The target is a tRNA methyltransferase from Bacillota, possibly just one domain of it.

Target sequence: MSTFIKGLIKNKLKQISVDELVNYGKEYGFTLTQTEAKQIINYLHQKPIDPFTSNGREVMFRDLARITDLETARKAQKVFYKLIKSYGVEHLFDE

Starting antibody Fv, numbered sequentially along each chain: VH: QVHLVQSGAEVKEPGSSVTVSCKASGGSFTNSAFSWVRQAPGQGLEWMGGIIIYLEMVTSAQRFQGRVTFTADESTTTVYMDLSSLRSDDTAVYYCARTDLSDEEVLSVDRYRGFDSWGQGTLVTVSS VL: EIVMTQSPATLSLSSGERATLSCRASRSVDKYLAWYQQKPGQAPRLLIYDASTRATGFSARFAGSGSGTEFTLTISSLQSEDSAIYYCQQSYNGSSTTFGQGTKVEIK

Predicted complex (target, then binder):
């Protein structure tokens, strides 16, 4: 059950478009520029990620901050946590 | 240096509600998490929950879910705890406490370095 | 829920002695362990974070160690101002962080 749902979430993270990411930002009350969104998307496509563990998230957002900047990484973090809350899947991220 | 100033002591009747405020000054309000910790007379510390400001993310300890609400007002740099359906065993000192999230190494919201600033505490007494 | 257990409940020592406080977690909290000092009538004060990193304003006499499930706070030469209750706290799961019940340190 949770392995299947985690697979769906990981695939969505790997397939999210620039336009989708910008729209999520607007929905949650902040603006991602096209450049910021492209940088986030490129990272997600090219790097192995493990969003389901605290260590994997720490590595992921720290890498984003170093590739881009702290503000962009925080925008990505806000989108990430708002999405998992809106889908009711917070329990999948307990590690 | 962050300074946290809480609202004054309150005496409440069972079944009523209380709101405790905590005004922060110094540091970055946006890049902070604020927690509420209570301490019954002669007892230890009990985490109640809190709010991560820039994420607008609220978490409540399971035993308080349904009766506690955490909010923030960025324009006044103030956080609030509302506790409802008060009973005598809610008599305690209520502390607000802050975790600094400004450091890029602290991008995991699941891991805290601890509460680096504390308010002076607010005694809430629920009469029996 | 991760249960934090401290021992001893009370530690009564003479000035200058070495105090050793123990904190045990019901399951691994890695290094995400903090220690607090609370004096009577005061708010707690952050003493140690990340198991062994001393917070600003505390003497090198305070040292934290451990990882996983077993942690120690050592006060190398106990002074009268160290009389307080000491709490450990796991922050491994920030959405359900928990405190130990405290160890009271007294100076004879």
């Amino acid at each position: 059950m949770s392995t299947f749902i985690k697979g769906l979430i990981k695939n969505k993270l790997k397939q999210i478009s620039v336009d989708e990411l910008v729209n999520y930002g607007k929905e949650y009350g902040f603006t991602l520029t096209q450049t910021e969104a492209k940088q986030i998307i490129n990272y997600l496509h090219q790097k192995p990620i493990d969003p389901f563990t605290s260590n994997g998230r720490e590595v992921m957002f720290r890498d984003l901050a170093r590739i881009t900047d702290l503000e962009t990484a925080r925008k990505a973090q806000k989108v990430f946590y708002k999405l998992i809350k809106s889908y009711g899947v917070e329990h999948l991220f307990d590690e | 240096q962050v300074h946290l100033v809480q609202s004054g002591a309150e005496v409440k009747e069972p079944g009523s509600s209380v709101t405790v405020s905590c005004k922060a000054s110094g540091g970055s309000f946006t890049n902070s998490a604020f927690s509420w910790v209570r301490q019954a007379p002669g007892q230890g510390l009990e985490w109640m929950g809190g709010i991560i400001i820039y994420l607008e993310m609220v978490t409540s300890a399971q035993r308080f879910q349904g009766r506690v609400t955490f909010t923030a007002d960025e324009s006044t740099t103030t956080v609030y705890m509302d506790l409802s359906s008060l009973r005598s065993d809610d008599t305690a000192v209520y502390y607000c406490a802050r975790t600094d999230l400004s450091d890029e190494e602290v991008l995991s919201v699941d891991r805290y370095r601890g509460f680096d600033s504390w308010g002076q505490g607010t005694l809430v007494t629920v009469s029996s | 829920e991760i249960v934090m257990t401290q021992s001893p409940a009370t530690l009564s020592l003479s000035s200058g002695e070495r105090a050793t406080l123990s904190c045990r977690a019901s399951r691994s909290v890695d290094k995400y362990l903090a220690w607090y000092q609370q004096k009577p009538g005061q708010a707690p004060r952050l003493l140690i974070y990340d198991a062994s990193t001393r917070a600003t304003g505390f003497s090198a006499r305070f040292a934290g160690s451990g990882s996983g499930t077993e942690f120690t706070l050592t006060i190398s030469s106990l002074q009268s101002e160290d009389s307080a209750i000491y709490y450990c706290q796991q922050s491994y799961n920030g959405s359900s962080t928990t405190f130990g019940q405290g160890t009271k340190v007294e100076i004879k």

Nothing here was measured, and every structure and outcome is a prediction.

The first trial made the edit heavy M57→F, and the predicted effect was positive. In CDR-H2, methionine had rested against target Y81. Phenylalanine kept that contact and also reached target E90, perhaps because its ring offered a broader surface. Elsewhere, heavy R111 gained a hydrogen bond to target N55, and light S95 gained one to the backbone of target D94. This variant replaced the starting design as the reference, the best design so far.

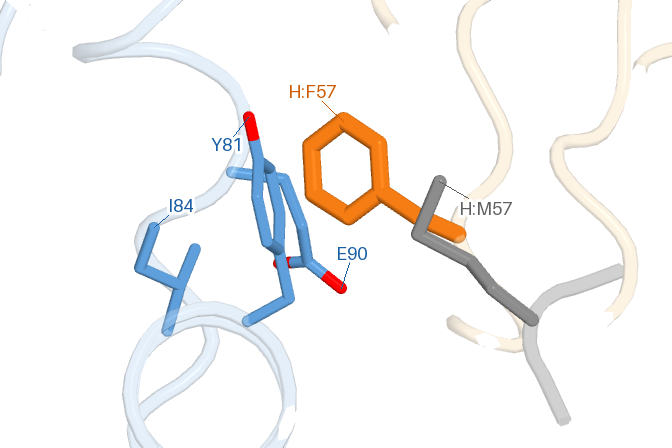
Heavy M57→F beside target Y81, I84 and E90, with the old side chain in gray, the new one in orange and target residues in blue. The close-ups each come from a single predicted structure, whose polar contacts are dashed; some don't hold up in repeat predictions, and the text doesn't count them.

Trial 2 combined heavy S108→P/light R27→K/light G94→P and was predicted to be damaging. Heavy S108, in CDR-H3, had lain against target E58, while the two light residues only grazed the target. The variant could not be placed reliably. Prolines restrict the backbone and may have distorted the CDR3 loops, but no single edit could be blamed.

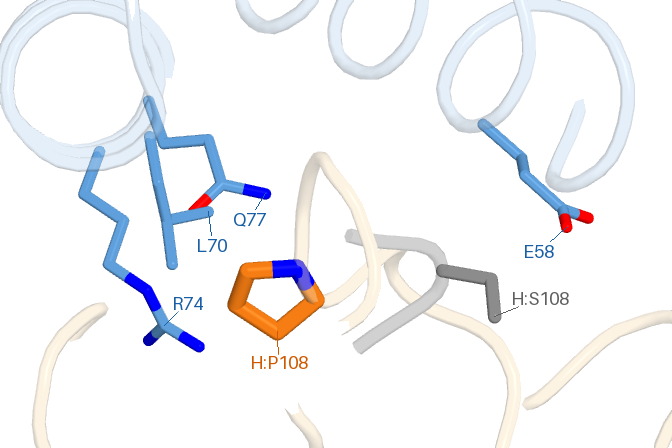
Heavy S108→P, overlaid on the reference pose, near target E58, L70, R74 and Q77.

In trial 3, heavy L107→D/heavy D110→W/light N93→Y had a strongly negative predicted effect. In CDR-H3, L107 had nestled against target F61, R62 and L70, and D110 had formed a salt bridge with target R57. Light N93 had hydrogen-bonded to target D94 and E95. No dependable pose emerged, plausibly because a charge had entered a partly hydrophobic site while a well-paired charge had been removed.

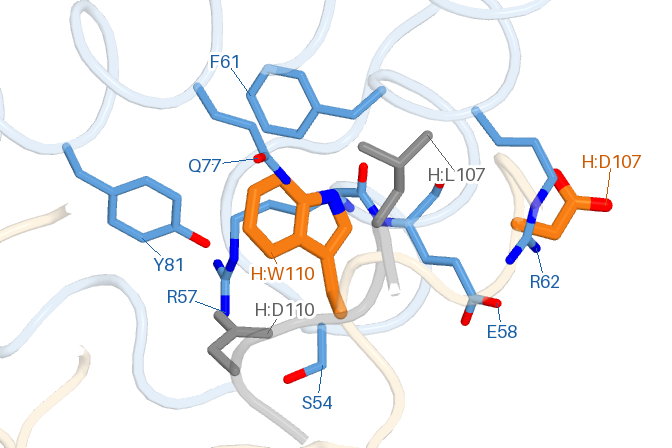
Heavy D110→W and L107→D, overlaid on the reference pose, with target R57, F61, R62 and neighbors.

Heavy Y54→F/L107→S/D110→Y, the fourth trial, was predicted to be severely damaging. Heavy Y54, in CDR-H2, had hydrogen-bonded to target R74 and Q77. The edits removed its hydroxyl, most of the nonpolar bulk at heavy 107 and the charge facing target R57. Any of these losses could have mattered, and the variant's position on the target was uncertain.

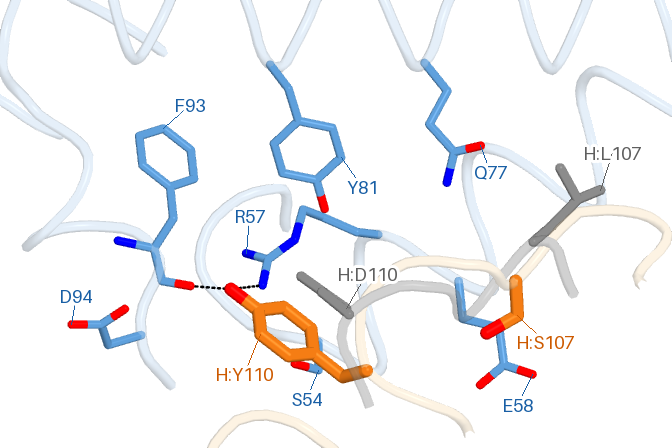
Heavy L107→S and D110→Y among target residues including R57, Q77 and Y81.

Trial 5 tested heavy L55→Y alone, with a negative predicted effect. This CDR-H2 leucine had sat against Q77, K78 and Y81 on a target helix. The tyrosine variant gave no trustworthy pose, so its contacts could not explain the result. The larger ring may have been hard to accommodate with the surrounding loops as they then stood.

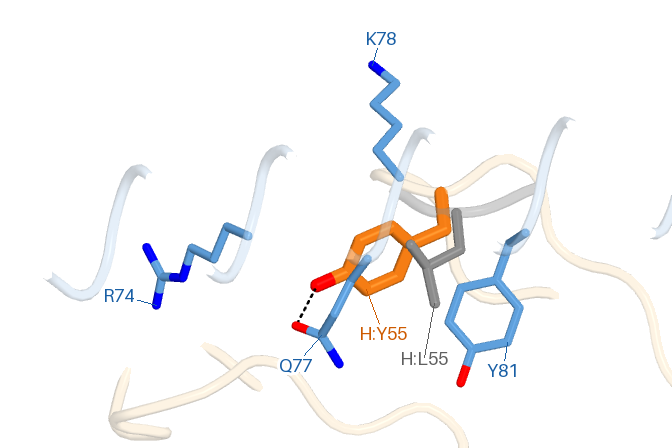
Heavy L55→Y beside target R74, Q77, K78 and Y81.

For trial 6, heavy Y54→H/E56→L/R111→F, the predicted effect was strongly negative. Heavy E56 had paired with target K82, and heavy R111 had paired with target E58 while hydrogen-bonding to N55. Leucine and phenylalanine cannot form such salt bridges, and the shorter histidine might not have reached the partners of heavy Y54. With the pose unresolved, these explanations remained inferences.

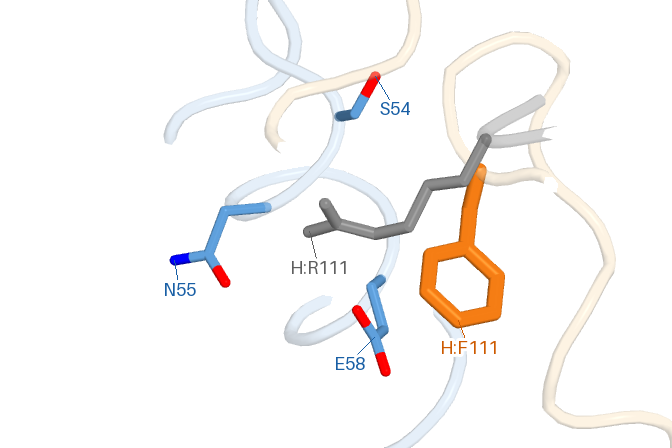
Heavy R111→F, overlaid on the reference pose, near target S54, N55 and E58.

Trial 7 introduced heavy F57→I/V106→G/S108→M, which was predicted to be highly advantageous. Isoleucine kept the contact with target Y81 but gave up E90. Heavy V106 had only brushed target R74, and glycine made no lasting contact. Methionine at heavy 108 extended the contact from target E58 to R62, in keeping with a long, flexible side chain lying along the stems of charged residues.

The surroundings shifted too. Heavy N31 and Y54 settled against target R74, and heavy S102 gained a backbone hydrogen bond to it. Heavy L107 lost target F61 and R62, and heavy R111 lost its bond to N55. Glycine may have let CDR-H3 reseat itself, although the credit could not be divided. All three edits were carried into the new reference.

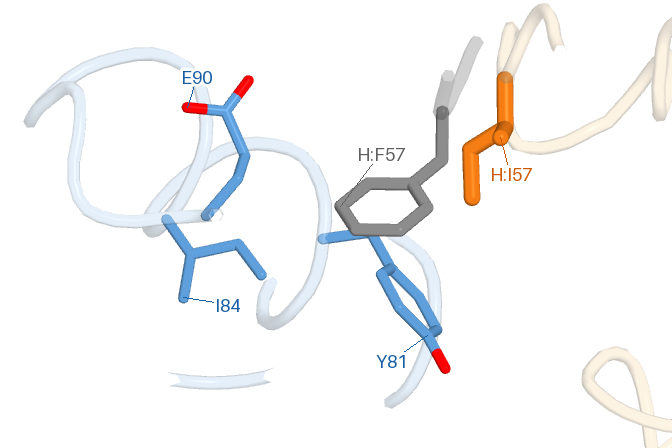
Heavy F57→I near target Y81, I84 and E90.

The single edit of trial 8, heavy D110→G, was predicted to be damaging. Aspartate had touched target S54 and formed a salt bridge with R57, whereas glycine held no steady contact. Heavy E105 also lost its salt bridge to target R62, and heavy V109 left Y81. A new salt bridge between heavy R111 and target E58 did not compensate. The aspartate probably helped position the loop as well as supplying a charge.

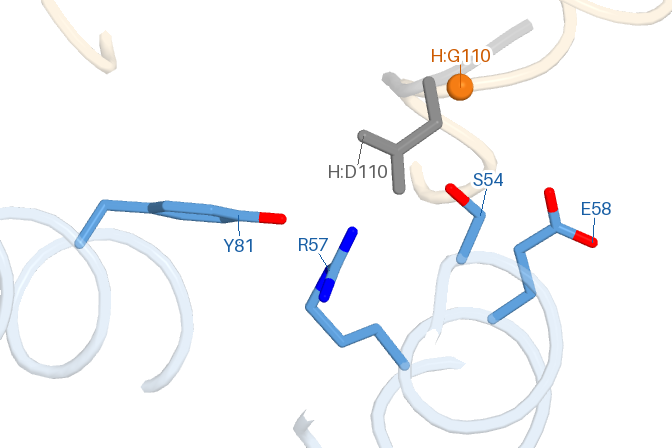
Heavy D110→G with target S54, R57, E58 and Y81.

Trial 9 brought together heavy A33→R/heavy L55→Y/light S95→N, and its predicted effect was positive. Neither heavy 33, in CDR-H1, nor light 95, in CDR-L3, made steady target contact before or after. Tyrosine at heavy 55 lay against target R74, Q77 and K78 and hydrogen-bonded to Q77, giving up leucine's contact with Y81. Heavy Y54 traded its bond to Q77 for a backbone hydrogen bond to K78. Heavy E56 gained a salt bridge to target K78, and heavy L107 came against R74 as heavy N31 withdrew.

The same tyrosine had been unfavorable in trial 5, so its value apparently depended on the trial 7 edits, its two companions here, or both. This variant became the reference.

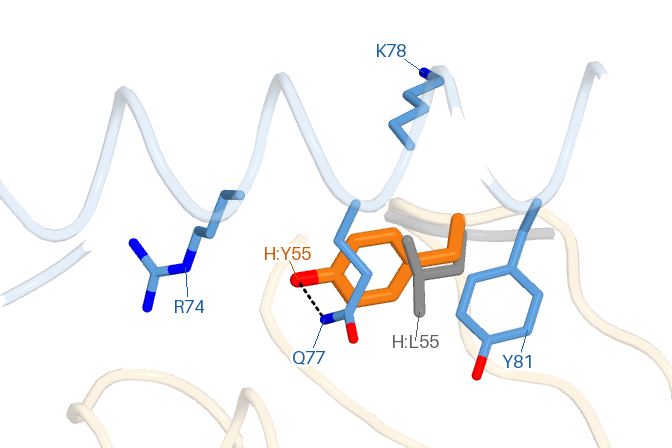
Heavy L55→Y with target R74, Q77, K78 and Y81.

In trial 10, heavy S102→A/D103→Y/E105→H was predicted to be very damaging. Within CDR-H3, S102 had bonded to target R74 through its backbone, D103 had skimmed L70 and R74, and E105 had paired with R62. No credible pose was found. Alanine could in principle have kept a backbone bond, so removing two acids beside an arginine-rich surface seemed the likelier cause.

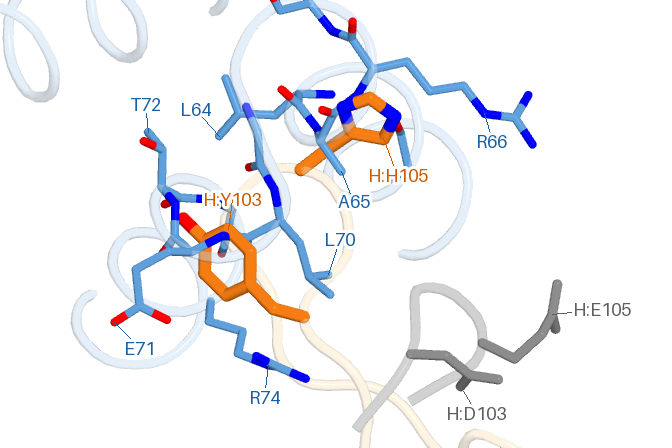
Heavy E105→H and D103→Y, overlaid on the reference pose, along the target stretch from R62 to R74.

A large negative effect was predicted for trial 11, heavy I57→L/E105→W/L107→F. The isoleucine edit was chemically mild, at the contact with target Y81. Tryptophan, however, removed the charge paired with target R62, and phenylalanine put a rigid ring where leucine had fitted against L70, A73 and R74. Lost charge pairing and crowding were both possible, but the pose was too uncertain to tell.

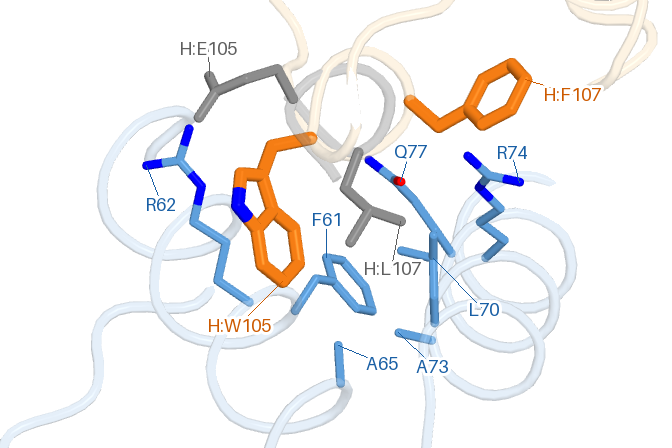
Heavy L107→F and E105→W with target R62, L70, A73, R74 and neighbors.

Trial 12, heavy Y55→E/E104→Y/D110→S, was predicted to be severely damaging. Heavy E104, in CDR-H3, had formed salt bridges with target R62 and R66, and heavy D110 with R57. Both charges disappeared, along with the ring lying on target R74, Q77 and K78. A new glutamate near that basic patch did not rescue the variant, which had no reliable placement.

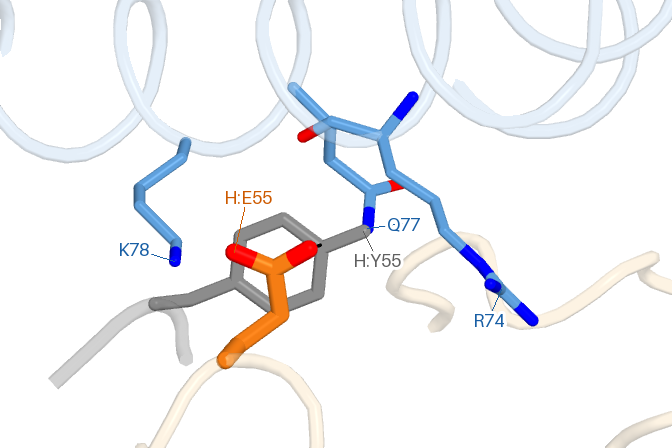
Heavy Y55→E beside target R74, Q77 and K78.

With heavy E105→Y/heavy L107→D/light Y32→Q in trial 13, the predicted effect was strongly negative. Light Y32, in CDR-L1, had made only a glancing contact with target E58. The heavy edits removed a salt bridge to target R62 and placed an acid by the nonpolar L70 and A73. Shedding water from a carboxylate there would probably be costly, though no firm pose was available to support this.

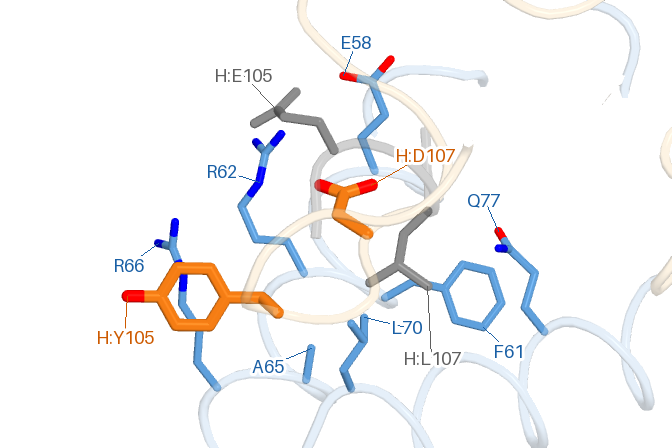
Heavy L107→D and E105→Y, overlaid on the reference pose, with target F61, R62, L70 and neighbors.

Trial 14 made the edits heavy Y54→F/Y55→R/D110→Q and was predicted to be highly damaging. The adjacent tyrosines had covered target R74 and K78. Phenylalanine preserved one ring, but arginine brought positive charge toward an already positive patch. Glutamine could still hydrogen-bond, yet could not replace the salt bridge to target R57. The binding geometry was left undetermined.

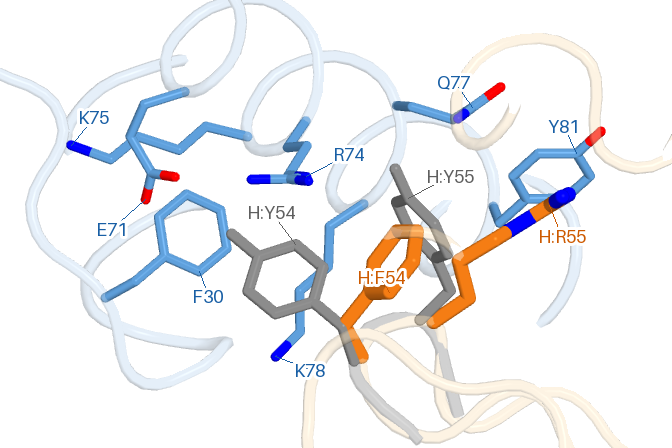
Heavy Y55→R and Y54→F, overlaid on the reference pose, near target R74, Q77, K78 and surrounding residues.

Trial 15 changed only heavy D103→Q, and the predicted effect was negative. Aspartate had lightly touched target L70 and R74, while glutamine grazed only L70. Heavy N31 gained a hydrogen bond to target R74, but heavy Y55 and S102 lost their contacts with it, and heavy E104 lost its salt bridge to R66. Despite its slight direct contact, the aspartate may have supported the loop's shape or its attraction to this basic surface.

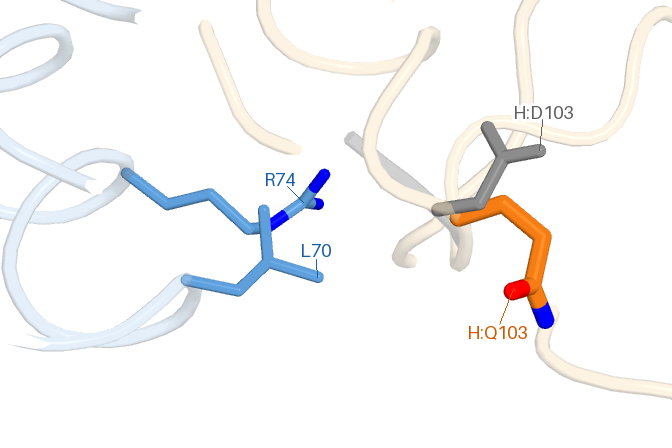
Heavy D103→Q near target L70 and R74.

Heavy Y54→R/heavy S102→P/light Y32→H, in trial 16, had a strongly negative predicted effect. Arginine replaced a ring that had rested on target R74 and K78, inviting repulsion. Proline may have bent the backbone through which heavy S102 bonded to R74, while the light edit altered a marginal contact with target E58. The variant could not be positioned with confidence.

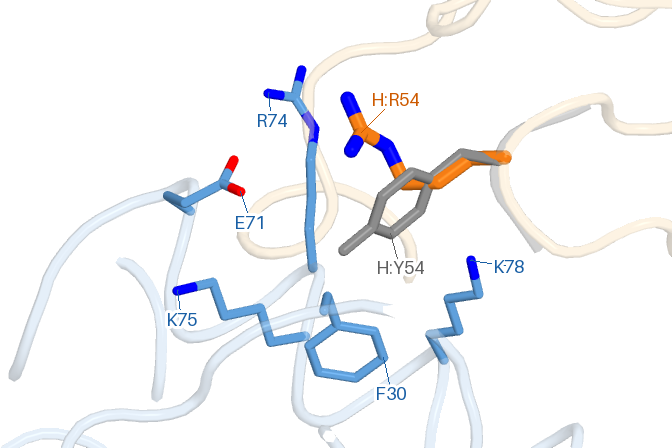
Heavy Y54→R, overlaid on the reference pose, with target F30, E71, R74, K75 and K78.

In trial 17, heavy Y55→Q/E104→H/L107→N was predicted to be very damaging. Polar amides replaced the ring on target R74, Q77 and K78 and the leucine against L70 and A73. Histidine removed the negative charge paired with target R62 and R66. No convincing pose remained, suggesting that hydrogen-bonding capacity could not stand in for shape and charge.

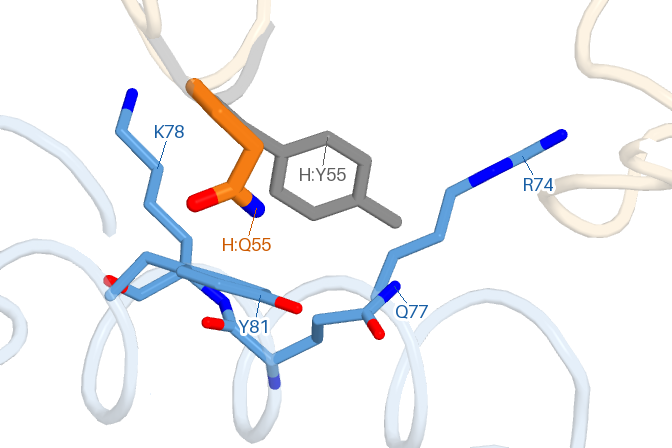
Heavy Y55→Q, overlaid on the reference pose, beside target R74, Q77, K78 and Y81.

The best design overall came from trial 9. It carried heavy A33→R/L55→Y/M57→I/V106→G/S108→M and light S95→N, had a confidently modelled interface, and was predicted to be far better than the start.

Final design: VH: QVHLVQSGAEVKEPGSSVTVSCKASGGSFTNSRFSWVRQAPGQGLEWMGGIIIYYEIVTSAQRFQGRVTFTADESTTTVYMDLSSLRSDDTAVYYCARTDLSDEEGLMVDRYRGFDSWGQGTLVTVSS VL: EIVMTQSPATLSLSSGERATLSCRASRSVDKYLAWYQQKPGQAPRLLIYDASTRATGFSARFAGSGSGTEFTLTISSLQSEDSAIYYCQQSYNGNSTTFGQGTKVEIK

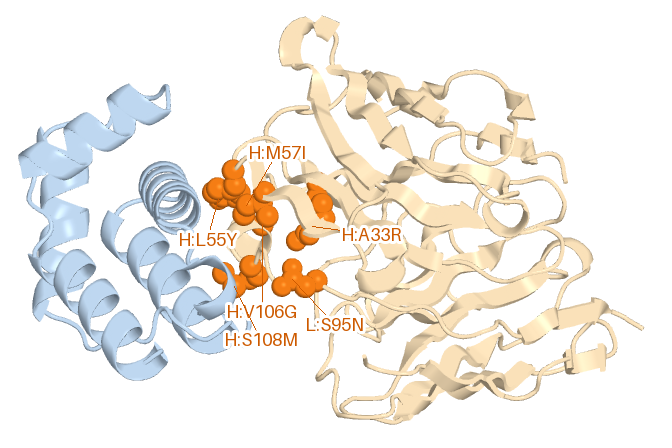
The whole final complex, with the target in pale blue, the binder in pale orange and side chains that differ from the start as orange spheres.

The predictions favored a binder that met this basic, helical surface through heavy CDR-H2 and CDR-H3, with acids in specific places: heavy E56 for target K78 and K82, E104 for R62 and R66, E105 for R62, and D110 for R57. Single edits supported keeping heavy D110 and the barely contacting D103, while evidence for the other acids came from combined edits. Heavy R111 supplied the opposite charge for target E58.

Between these charges, the favored design placed tyrosines at heavy 54 and 55 over target R74 and K78, the latter helping only in a suitable background. It had nonpolar side chains at heavy 57 and 109 against target Y81, leucine at heavy 107 by L70 and A73, and methionine at heavy 108 along E58 and R62. The backbone of heavy 101, 102 and 107 bonded to target R74 and Q77, with glycine at 106 perhaps easing the fit. The predictions disfavored combinations that removed the acids, put arginine at heavy 54 or 55, introduced proline into CDR-H3, or replaced heavy L107 with a polar, charged or aromatic residue.